# Substitutions in a nanobody against a DUF6894 domain-containing protein

The surface this nanobody covers combines a helical face with neighbouring strands and loops. It belongs to a DUF6894 domain-containing protein from the Rhizobium/Agrobacterium group. However plausible they look, all structures and binding effects here are computed, not measured.

Target sequence: MAIYFFHLRDGETFEEDTVGVELEDVDSARTEAIVAAREMLAEQITLGAPIGNPIFEVCEGDHVVIFKLVFRDILHS

Starting nanobody: EVQLVESGGGLVQPGGSLRLSCTASGMRTNIRSMGWYRQAPGNQRELAATISYNGYTYYADSVKGRFTISRDKNTVYLQMNSLKPEDTAVYYCHLRGFFRSAGEPHYWGQGTQVTVSS

Folding the sequences together gives this model.
Amino acid sequence: MAIYFFHLRDGETFEEDTVGVELEDVDSARTEAIVAAREMLAEQITLGAPIGNPIFEVCEGDHVVIFKLVFRDILHS
Amino acid sequence: EVQLVESGGGLVQPGGSLRLSCTASGMRTNIRSMGWYRQAPGNQRELAATISYNGYTYYADSVKGRFTISRDKNTVYLQMNSLKPEDTAVYYCHLRGFFRSAGEPHYWGQGTQVTVSS
């Protein structure tokens, strides 16, 4: 179990996750990021809204990014 | 726990204006979107306006051109102009978080009454 922080970058904007989510491991954090990104993309498409180019920068603990998830990559799998 | 504190509702004459505000505190998740839903007596709750993580705004057809949504950090506003009797409803602040595993991803305010009548 560890706390994972899911920061959101979209171009020049950056939204810090100051709360975090307690998850079992890095694989669980990756799954959470994929599911959330898929749902966010689906909502924008349904509304006919632009999706931008958002990226999750996922940290374990304070400042070290352990992986990034590029939202648009989910569309190619 | 996330708390949504709403203000700005009330009674107004047709053609009038109101400004709703809602501030989120106790954040347990990132804000995916914030917005306003409304529910008139006997109707289902419907989306009036929302603002997404990337600043995109969406409006229901019934309020386009009259309502303006904006967000400053944890506070969302709804400027309502040219109000009509059909706008009479309880307006609910809504916040959507990113993650299911952080608990329920949707948060609601207590609702604020907007009444448009002569």
């Amino acid at each position: 179990m560890a706390i994972y922080f899911f920061h959101l970058r979209d171009g020049e904007t950056f939204e810090e996750d100051t709360v975090g989510v307690e998850l079992e491991d890095v694989d669980s954090a990756r799954t959470e990021a994929i599911v959330a990104a898929r749902e966010m993309l689906a909502e924008q498409i349904t509304l006919g809204a632009p999706i931008g180019n958002p990226i999750f920068e996922v940290c374990e603990g304070d400042h070290v990014v352990i992986f990034k998830l590029v939202f648009r990559d989910i569309l190619h799998s | 726990e996330v708390q949504l504190v709403e203000s700005g509702g009330g009674l107004v004459q047709p053609g009038g204006s109101l400004r709703l505000s809602c501030t989120a505190s106790g954040m347990r998740t990132n804000i995916r979107s914030m917005g306003w839903y409304r529910q008139a007596p006997g109707n289902q709750r419907e989306l009036a306006a929302t603002i997404s993580y990337n600043g995109y705004t969406y409006y229901a057809d019934s309020v386009k051109g009259r309502f303006t949504i904006s967000r400053d950090k944890n506070t969302v506003y709804l400027q309502m102009n040219s109000l009509k009797p059909e706008d009479t409803a309880v307006y609910y602040c809504h916040l959507r978080g990113f993650f299911r595993s952080a608990g329920e991803p949707h948060y609601w305010g207590q609702g604020t009454q907007v009444t448009v009548s002569s």

Residues are numbered sequentially along each chain, not by an antibody convention, and CDR1, CDR2 and CDR3 are the nanobody's binding loops. Each variant is made from, and compared with, the best design so far. Initially that is the starting nanobody, whose placement on the target is uncertain.

## Y56K and F99D

The variant with Y56K in CDR2 and F99D in CDR3 is inferior by the score and is dropped. Both substitutions exchange an aromatic ring for a charge, but neither complex is modelled reliably enough to show what is lost.

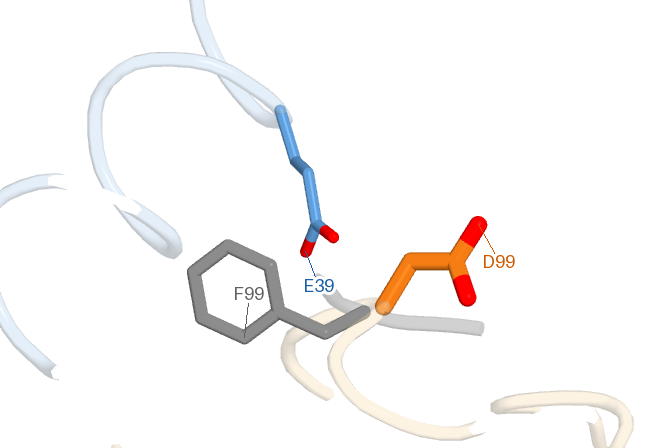
F99D near target Glu39, with the old binder laid onto the new pose, the old side chain gray, the new one orange and the target's residue blue. Dashes in these pictures mark polar contacts in a single prediction; the text follows the consensus of the predictions, so the two can differ.

## A102S

A102S in CDR3 leaves predicted affinity about the same and is not kept. Serine adds a hydroxyl to a small side chain, and the binder's position remains unresolved.

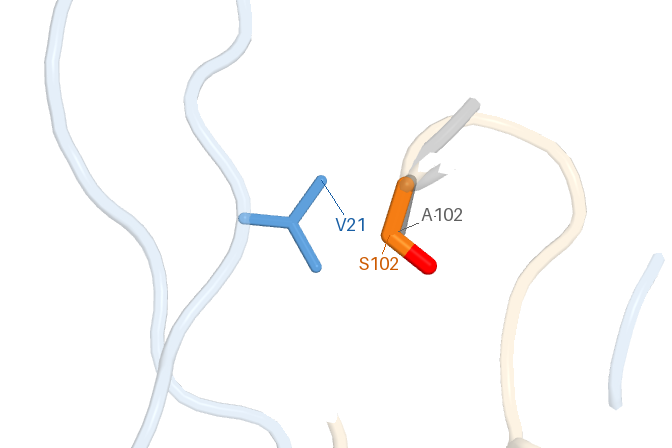
A102S beside target Val21.

## S101D

With S101D, also in CDR3, computed binding holds roughly level, so serine stays. The new carboxylate finds no lasting partner on the target.

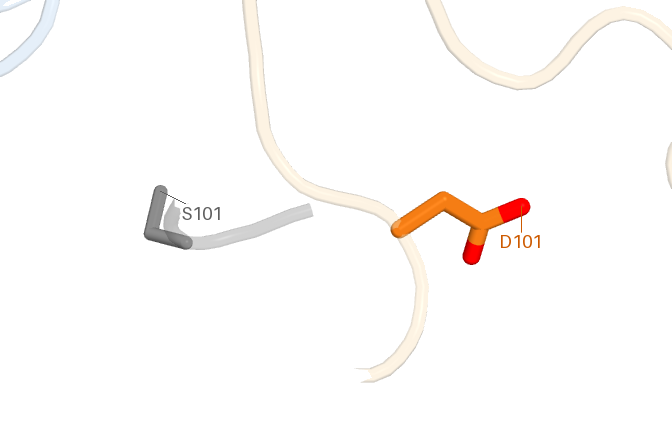
S101D, with the old binder laid onto the new pose and no target residue near enough to draw.

## F98L

F98L in CDR3 is predicted to be harmless but brings no clear gain, and is set aside. The side chain becomes smaller while staying hydrophobic, and the docking is still uncertain.

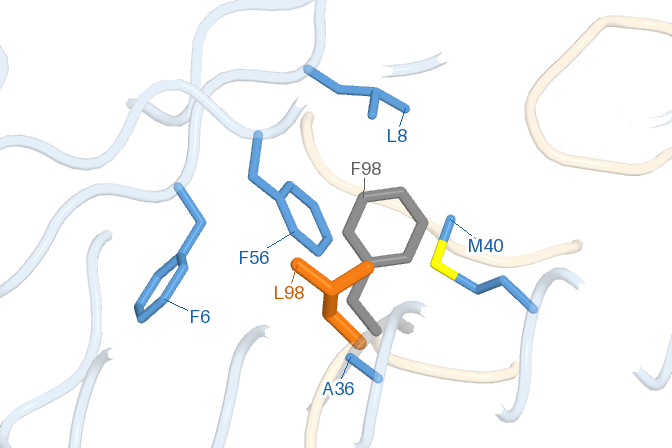
F98L among target Phe6, Leu8, Ala36, Met40 and Phe56.

## R32K

The CDR1 substitution R32K is expected to make little difference to affinity and is not retained. One long, positive side chain replaces another, with no dependable placement for either.

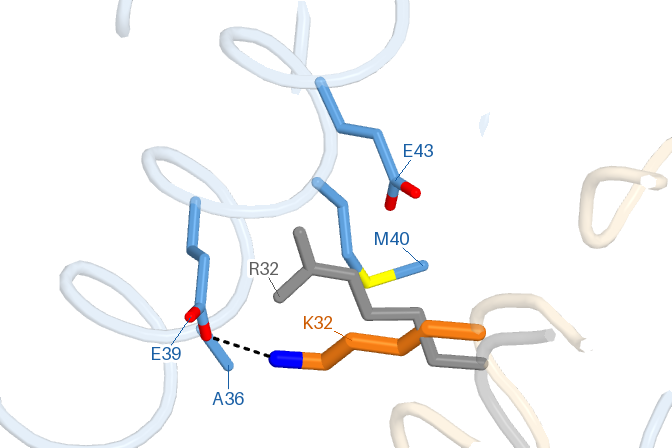
R32K near target Ala36, Glu39, Met40 and Glu43.

## R32V

Predicted affinity rises with R32V, which is carried forward. The binder now has a credible pose, with its Val32 against Met40 and Glu43 on the target helix. Since lysine changed little, the likely benefit is a compact, uncharged side chain that suits methionine and the carbon stem of glutamate.

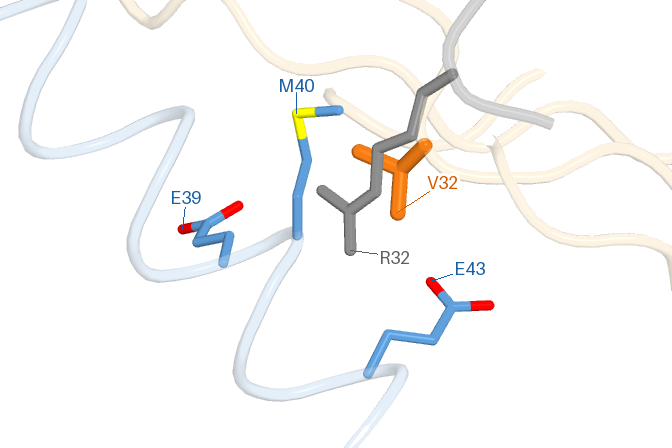
R32V beside target Glu39, Met40 and Glu43.

## Y53K and F98L

Combining Y53K in CDR2 with F98L is predicted to be harmful, and neither is kept. Beforehand, binder Tyr53 lies against target Met40, Gln44 and Pro54 and hydrogen bonds to the Ile51 backbone, while binder Phe98 covers target Ala36 and Met40. Afterwards the pose is uncertain. A charge in the tyrosine's largely nonpolar site is a plausible cause, although F98L may matter more here than in the starting design.

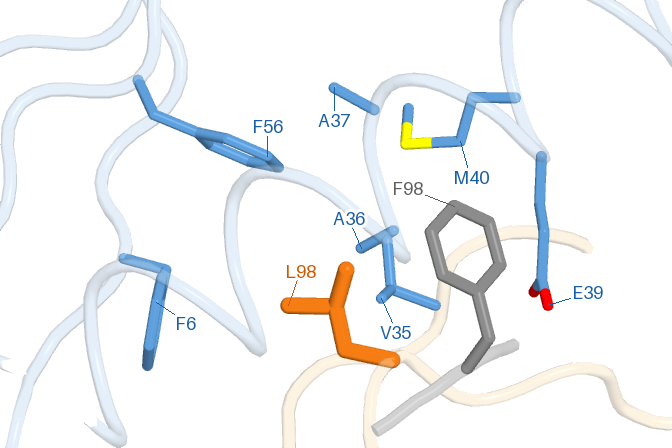
F98L with target residues including Phe6, Ala36, Met40 and Phe56.

## V32L and Y53E

Computed binding goes down sharply with V32L and Y53E, and the variant is discarded. Both binder positions previously touched target Met40, and now the nanobody cannot be placed reliably. Glutamate removes a ring and brings negative charge toward an acidic target, which may explain the loss, but the leucine's effect is not isolated.

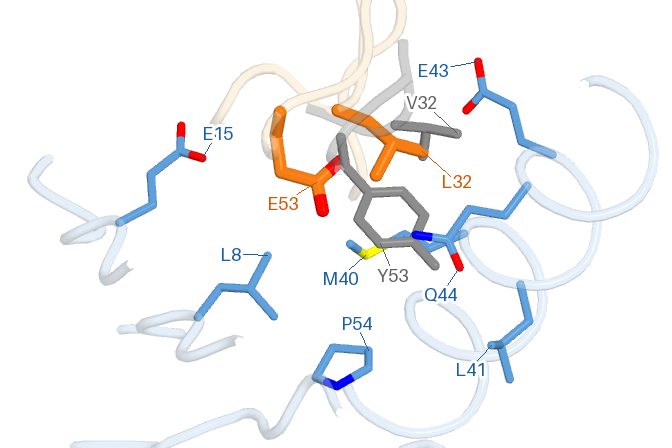
Y53E and V32L near target Leu8, Glu15, Met40, Glu43, Gln44 and Pro54.

## V32F and N54L

V32F together with N54L in CDR2 is far superior by the score and gives the best design so far. Binder Phe32 keeps the valine's contacts with target Met40 and Glu43. Binder Asn54 had hydrogen bonded to target Gln44 and the Pro50 backbone; the leucine instead rests against Leu8, Thr13 and Pro54, with a backbone hydrogen bond to Glu15.

The pose shifts, bringing binder Phe99 onto target Ala36 and binder Ser101 into a hydrogen bond with target Glu32. Binder Asn30 loses its bond to the target Phe6 backbone, and binder Tyr56 leaves target Ala49. Covering the nonpolar patch around target Leu8 plausibly contributes, though the gain belongs to the pair.

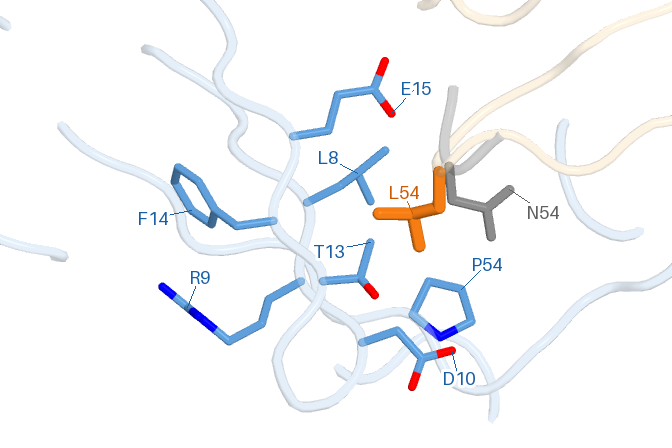
N54L near target Leu8, Thr13, Glu15 and Pro54, with the old binder laid onto the new pose.

## R100I

R100I in CDR3 is expected to reduce affinity, so arginine stays. Binder Arg100 forms a salt bridge with target Glu39, whereas isoleucine makes a backbone hydrogen bond to Glu32. Binder Tyr56 regains target Ala49, but binder Leu54 loses target Pro54. The new contacts apparently do not repay the missing charge pair and packing in this setting.

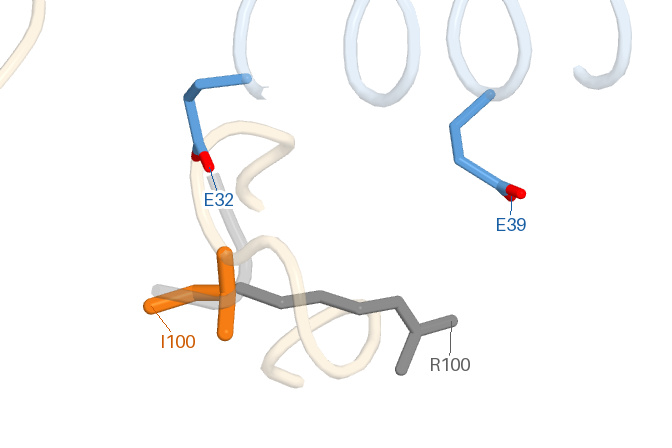
R100I with target Glu32 and Glu39.

## Y53F, L54K, F98Y and R100K

Predicted affinity falls when Y53F, L54K, F98Y and R100K are made together, and all are dropped. Lacking the hydroxyl, binder Phe53 loses the bond to target Ile51 and keeps only Leu8 and Met40. Binder Lys54 trades the leucine's packing for a salt bridge with target Asp10, while binder Lys100 exchanges the bridge to target Glu39 for a backbone bond to Glu32. Binder Tyr98 leaves target Leu8 and Phe56 to lie along the helix and hydrogen bond to Glu43. The new polar contacts seem not to offset the losses, but no single substitution can be blamed.

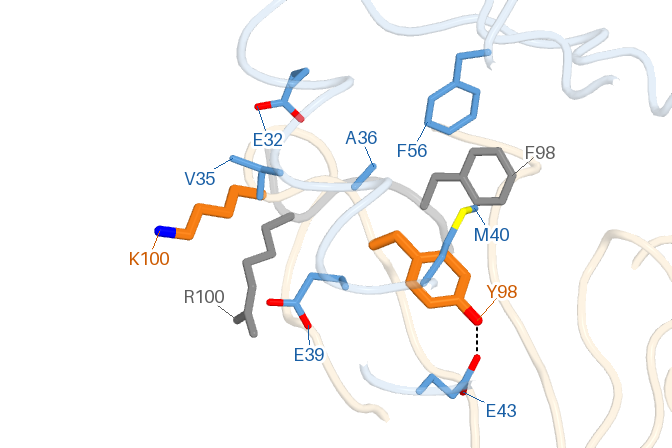
F98Y and R100K with target residues including Glu32, Ala36, Glu39, Met40 and Glu43.

## L54D

On its own, L54D is inferior by the score, and leucine is retained. The aspartate still touches target Thr13 but gives up Leu8 and Pro54 and sits close to the like charge of Asp10. The pose shifts: binder Tyr53 leaves target Met40 and bonds to Asp10, and binder Ser101 loses its bond to target Glu32. Repulsion and lost nonpolar contact probably both contribute.

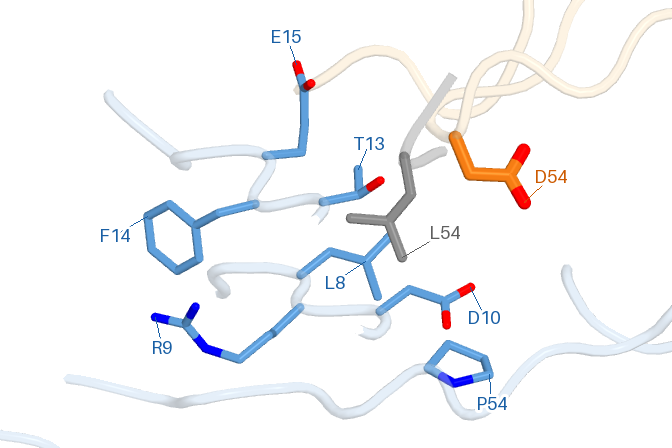
L54D near target Leu8, Asp10, Thr13, Glu15 and Pro54.

## F32G, Y53D, F99Y and R100K

The combination of F32G, Y53D, F99Y and R100K is predicted to be very harmful and is rejected. Binder Gly32 has no side chain to reach target Met40 and Glu43, and binder Asp53 only grazes target Leu8, Glu15 and Met40. Binder Phe99 had fitted against target Phe6, Val21, Glu32 and Ala36, but tyrosine merely brushes the last two. Binder Lys100 again lacks the bridge to target Glu39. The large drop probably reflects several contacts failing at once.

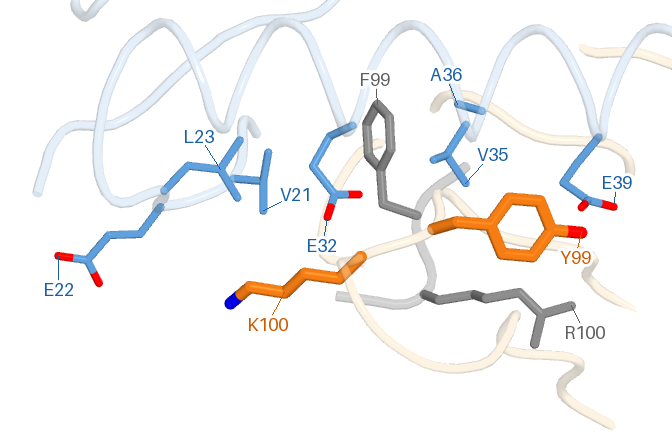
F99Y and R100K with target residues including Val21, Glu32, Ala36 and Glu39.

## F98M

Computed binding goes up with F98M, which joins the best design so far. Binder Met98 keeps the ring's contacts with target Met40 and Phe56 and loses the one with Leu8. A flexible hydrophobic chain may fit more comfortably, but the contacts alone do not explain the gain.

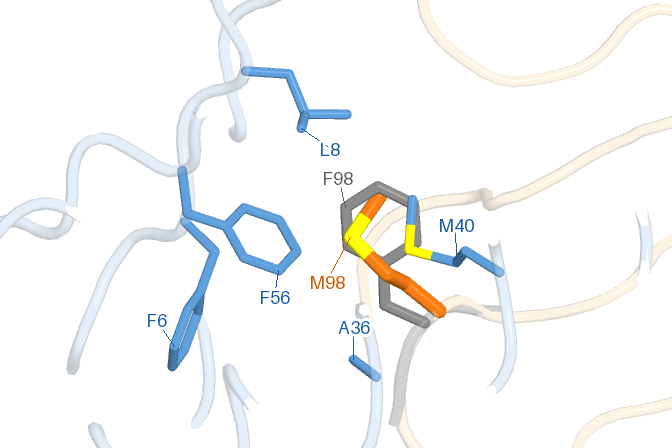
F98M among target Phe6, Leu8, Ala36, Met40 and Phe56.

## Y53V

Y53V is expected to reduce affinity and is not adopted. Binder Tyr53 spans target Leu8, Met40, Gln44, Ile51 and Pro54 and bonds to the Ile51 backbone, whereas valine reaches only Glu15. Its binder neighbours Ser52 and Leu54 also lose their hydrogen bonds to target Gln44 and Glu15, respectively. Hydrophobicity alone seems insufficient here, and the tyrosine's reach may help seat the whole loop.

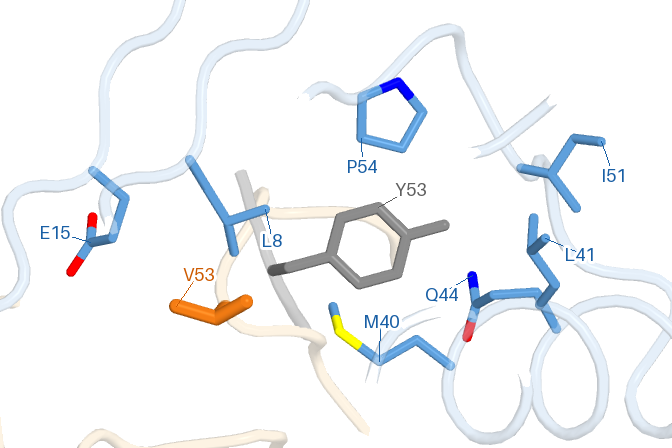
Y53V near target Leu8, Glu15, Met40, Gln44, Ile51 and Pro54.

## R100I in the Met98 design

When R100I is made alongside binder Met98, predicted affinity falls steeply, and arginine again stays. Isoleucine settles against target Glu32 and Val35, giving up both packing and a salt bridge with Glu39. The pose shifts, pulling binder Asn30 off target Asp17 and binder Phe32 off target Met40 and Glu43. This disturbance of CDR1 may be why the penalty is larger than before.

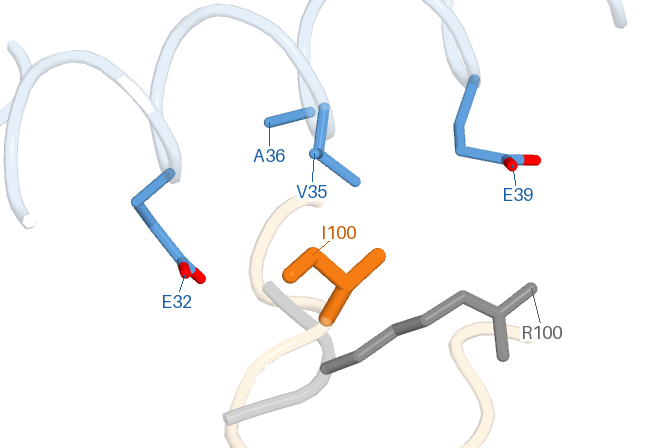
R100I beside target Glu32, Val35, Ala36 and Glu39.

## L54D and H106D

The variant pairing L54D with H106D in CDR3 is far inferior by the score and is discarded. Binder Asp54 loses the leucine's contacts and only skims target Gln44. Binder Ser52 and Tyr53 lose their hydrogen bonds to target Gln44 and Ile51, although binder Tyr56 and Phe99 gain some packing. Binder position 106 has no persistent target contact with either side chain. L54D was already unfavorable alone, and a further negative charge may add to the cost against an acidic surface.

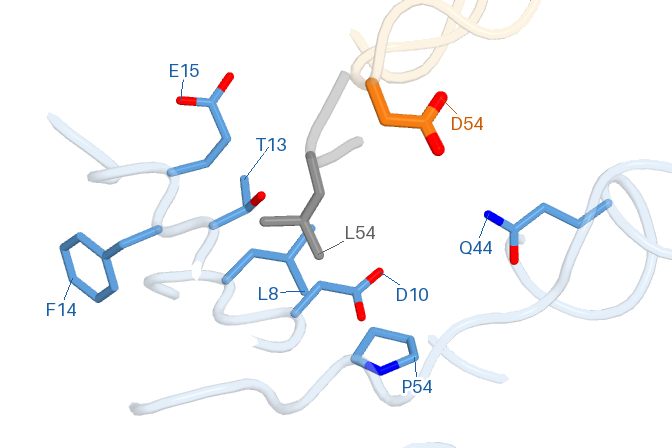
L54D near target Leu8, Asp10, Thr13, Glu15, Gln44 and Pro54.

## R28K, G97L, M98F and R100I

Together, R28K, G97L, M98F and R100I are expected to enhance affinity, and all are carried forward. In CDR1, binder Lys28 stays at the fringe near target Val19 and Gly20, and in CDR3, Leu97 makes no more lasting contact than glycine did. The restored binder Phe98 lies along target Ala36, Glu39, Met40 and Glu43, no longer reaching Phe56. Binder Ile100 replaces the salt bridge with a backbone bond to target Glu32 and contact with Val35.

CDR1 also changes partners. Binder Asn30 and Ile31 gain target Val19 and Phe6, respectively, and binder Ser33 hydrogen bonds to target Glu43. Meanwhile, binder Phe32 leaves target Met40 and Glu43, and binder Tyr53 leaves target Gln44. R100I was unfavorable both times it was tried alone, so its effect appears to depend on its companions. Replacing a flexible glycine may reshape CDR3, but no variant isolates that idea.

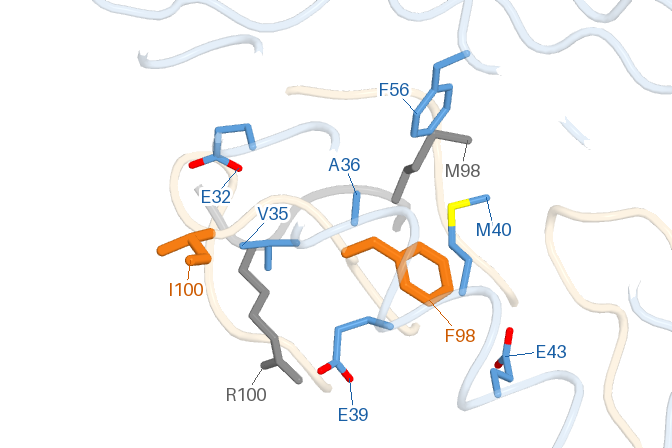
M98F and R100I with target residues including Glu32, Val35, Ala36, Glu39, Met40 and Glu43.

## I31L

Computed binding goes down with I31L in CDR1, so isoleucine stays. Binder Ile31 touches target Phe6 and Met40, while leucine keeps Met40 and swaps Phe6 for Phe56. The two side chains are isomers, which suggests that the position of the branch matters to the fit.

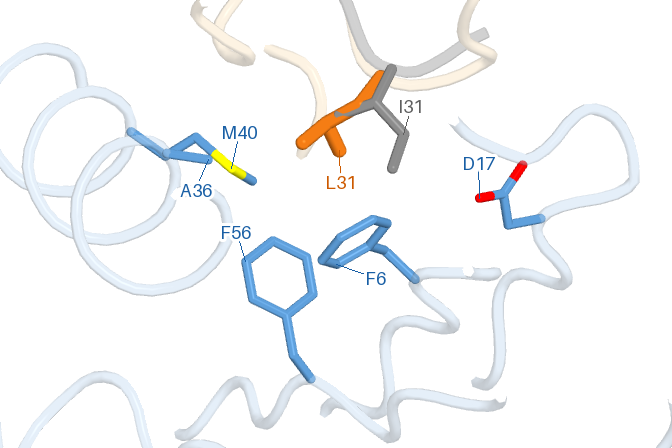
I31L among target Phe6, Asp17, Ala36, Met40 and Phe56.

## The final design and what the target favors

The best design overall is the variant made with R28K, G97L, M98F and R100I. It differs from the start by R28K, R32F, N54L, G97L and R100I, is far superior to it by the score, and has a confidently predicted interface.

Final sequence: EVQLVESGGGLVQPGGSLRLSCTASGMKTNIFSMGWYRQAPGNQRELAATISYLGYTYYADSVKGRFTISRDKNTVYLQMNSLKPEDTAVYYCHLRLFFISAGEPHYWGQGTQVTVSS

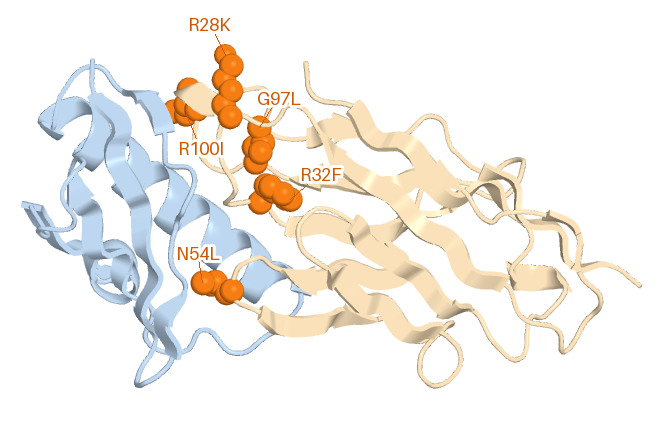
The whole final complex, with the target pale blue, the binder pale orange and the side chains that differ from the start as orange spheres.

The predictions favor a binder that surrounds target Met40 with well-fitted hydrophobic side chains. Binder Ile31 links it to target Phe6, binder Tyr53 and Leu54 link it to target Leu8, and binder Phe98 and Phe99 extend the cover along the helix and toward target Val21. At the edge, binder Thr50 and Tyr58 meet target Leu47, and binder Tyr56 meets target Ala49 and Pro50. Polar contacts complete the site: binder Ser33, Ser52 and Arg96 pair with target Glu43, Gln44 and Glu39, respectively, and binder Ile100 and Ser101 make backbone bonds to target Glu32.

On the binder, the predictions prefer isoleucine at 31, tyrosine at 53, leucine at 54 and phenylalanine at 99, though the last is varied only in combinations. A nonpolar residue is favored at 32, even though its direct contacts are gone in the final pose. Positions 98 and 100 depend on context: methionine and arginine are preferred in single substitutions, while phenylalanine and isoleucine do well alongside Lys28 and Leu97. The predictions argue against shrinking or charging position 53, placing aspartate at 54 near target Asp10, and removing the Arg100 salt bridge without other changes.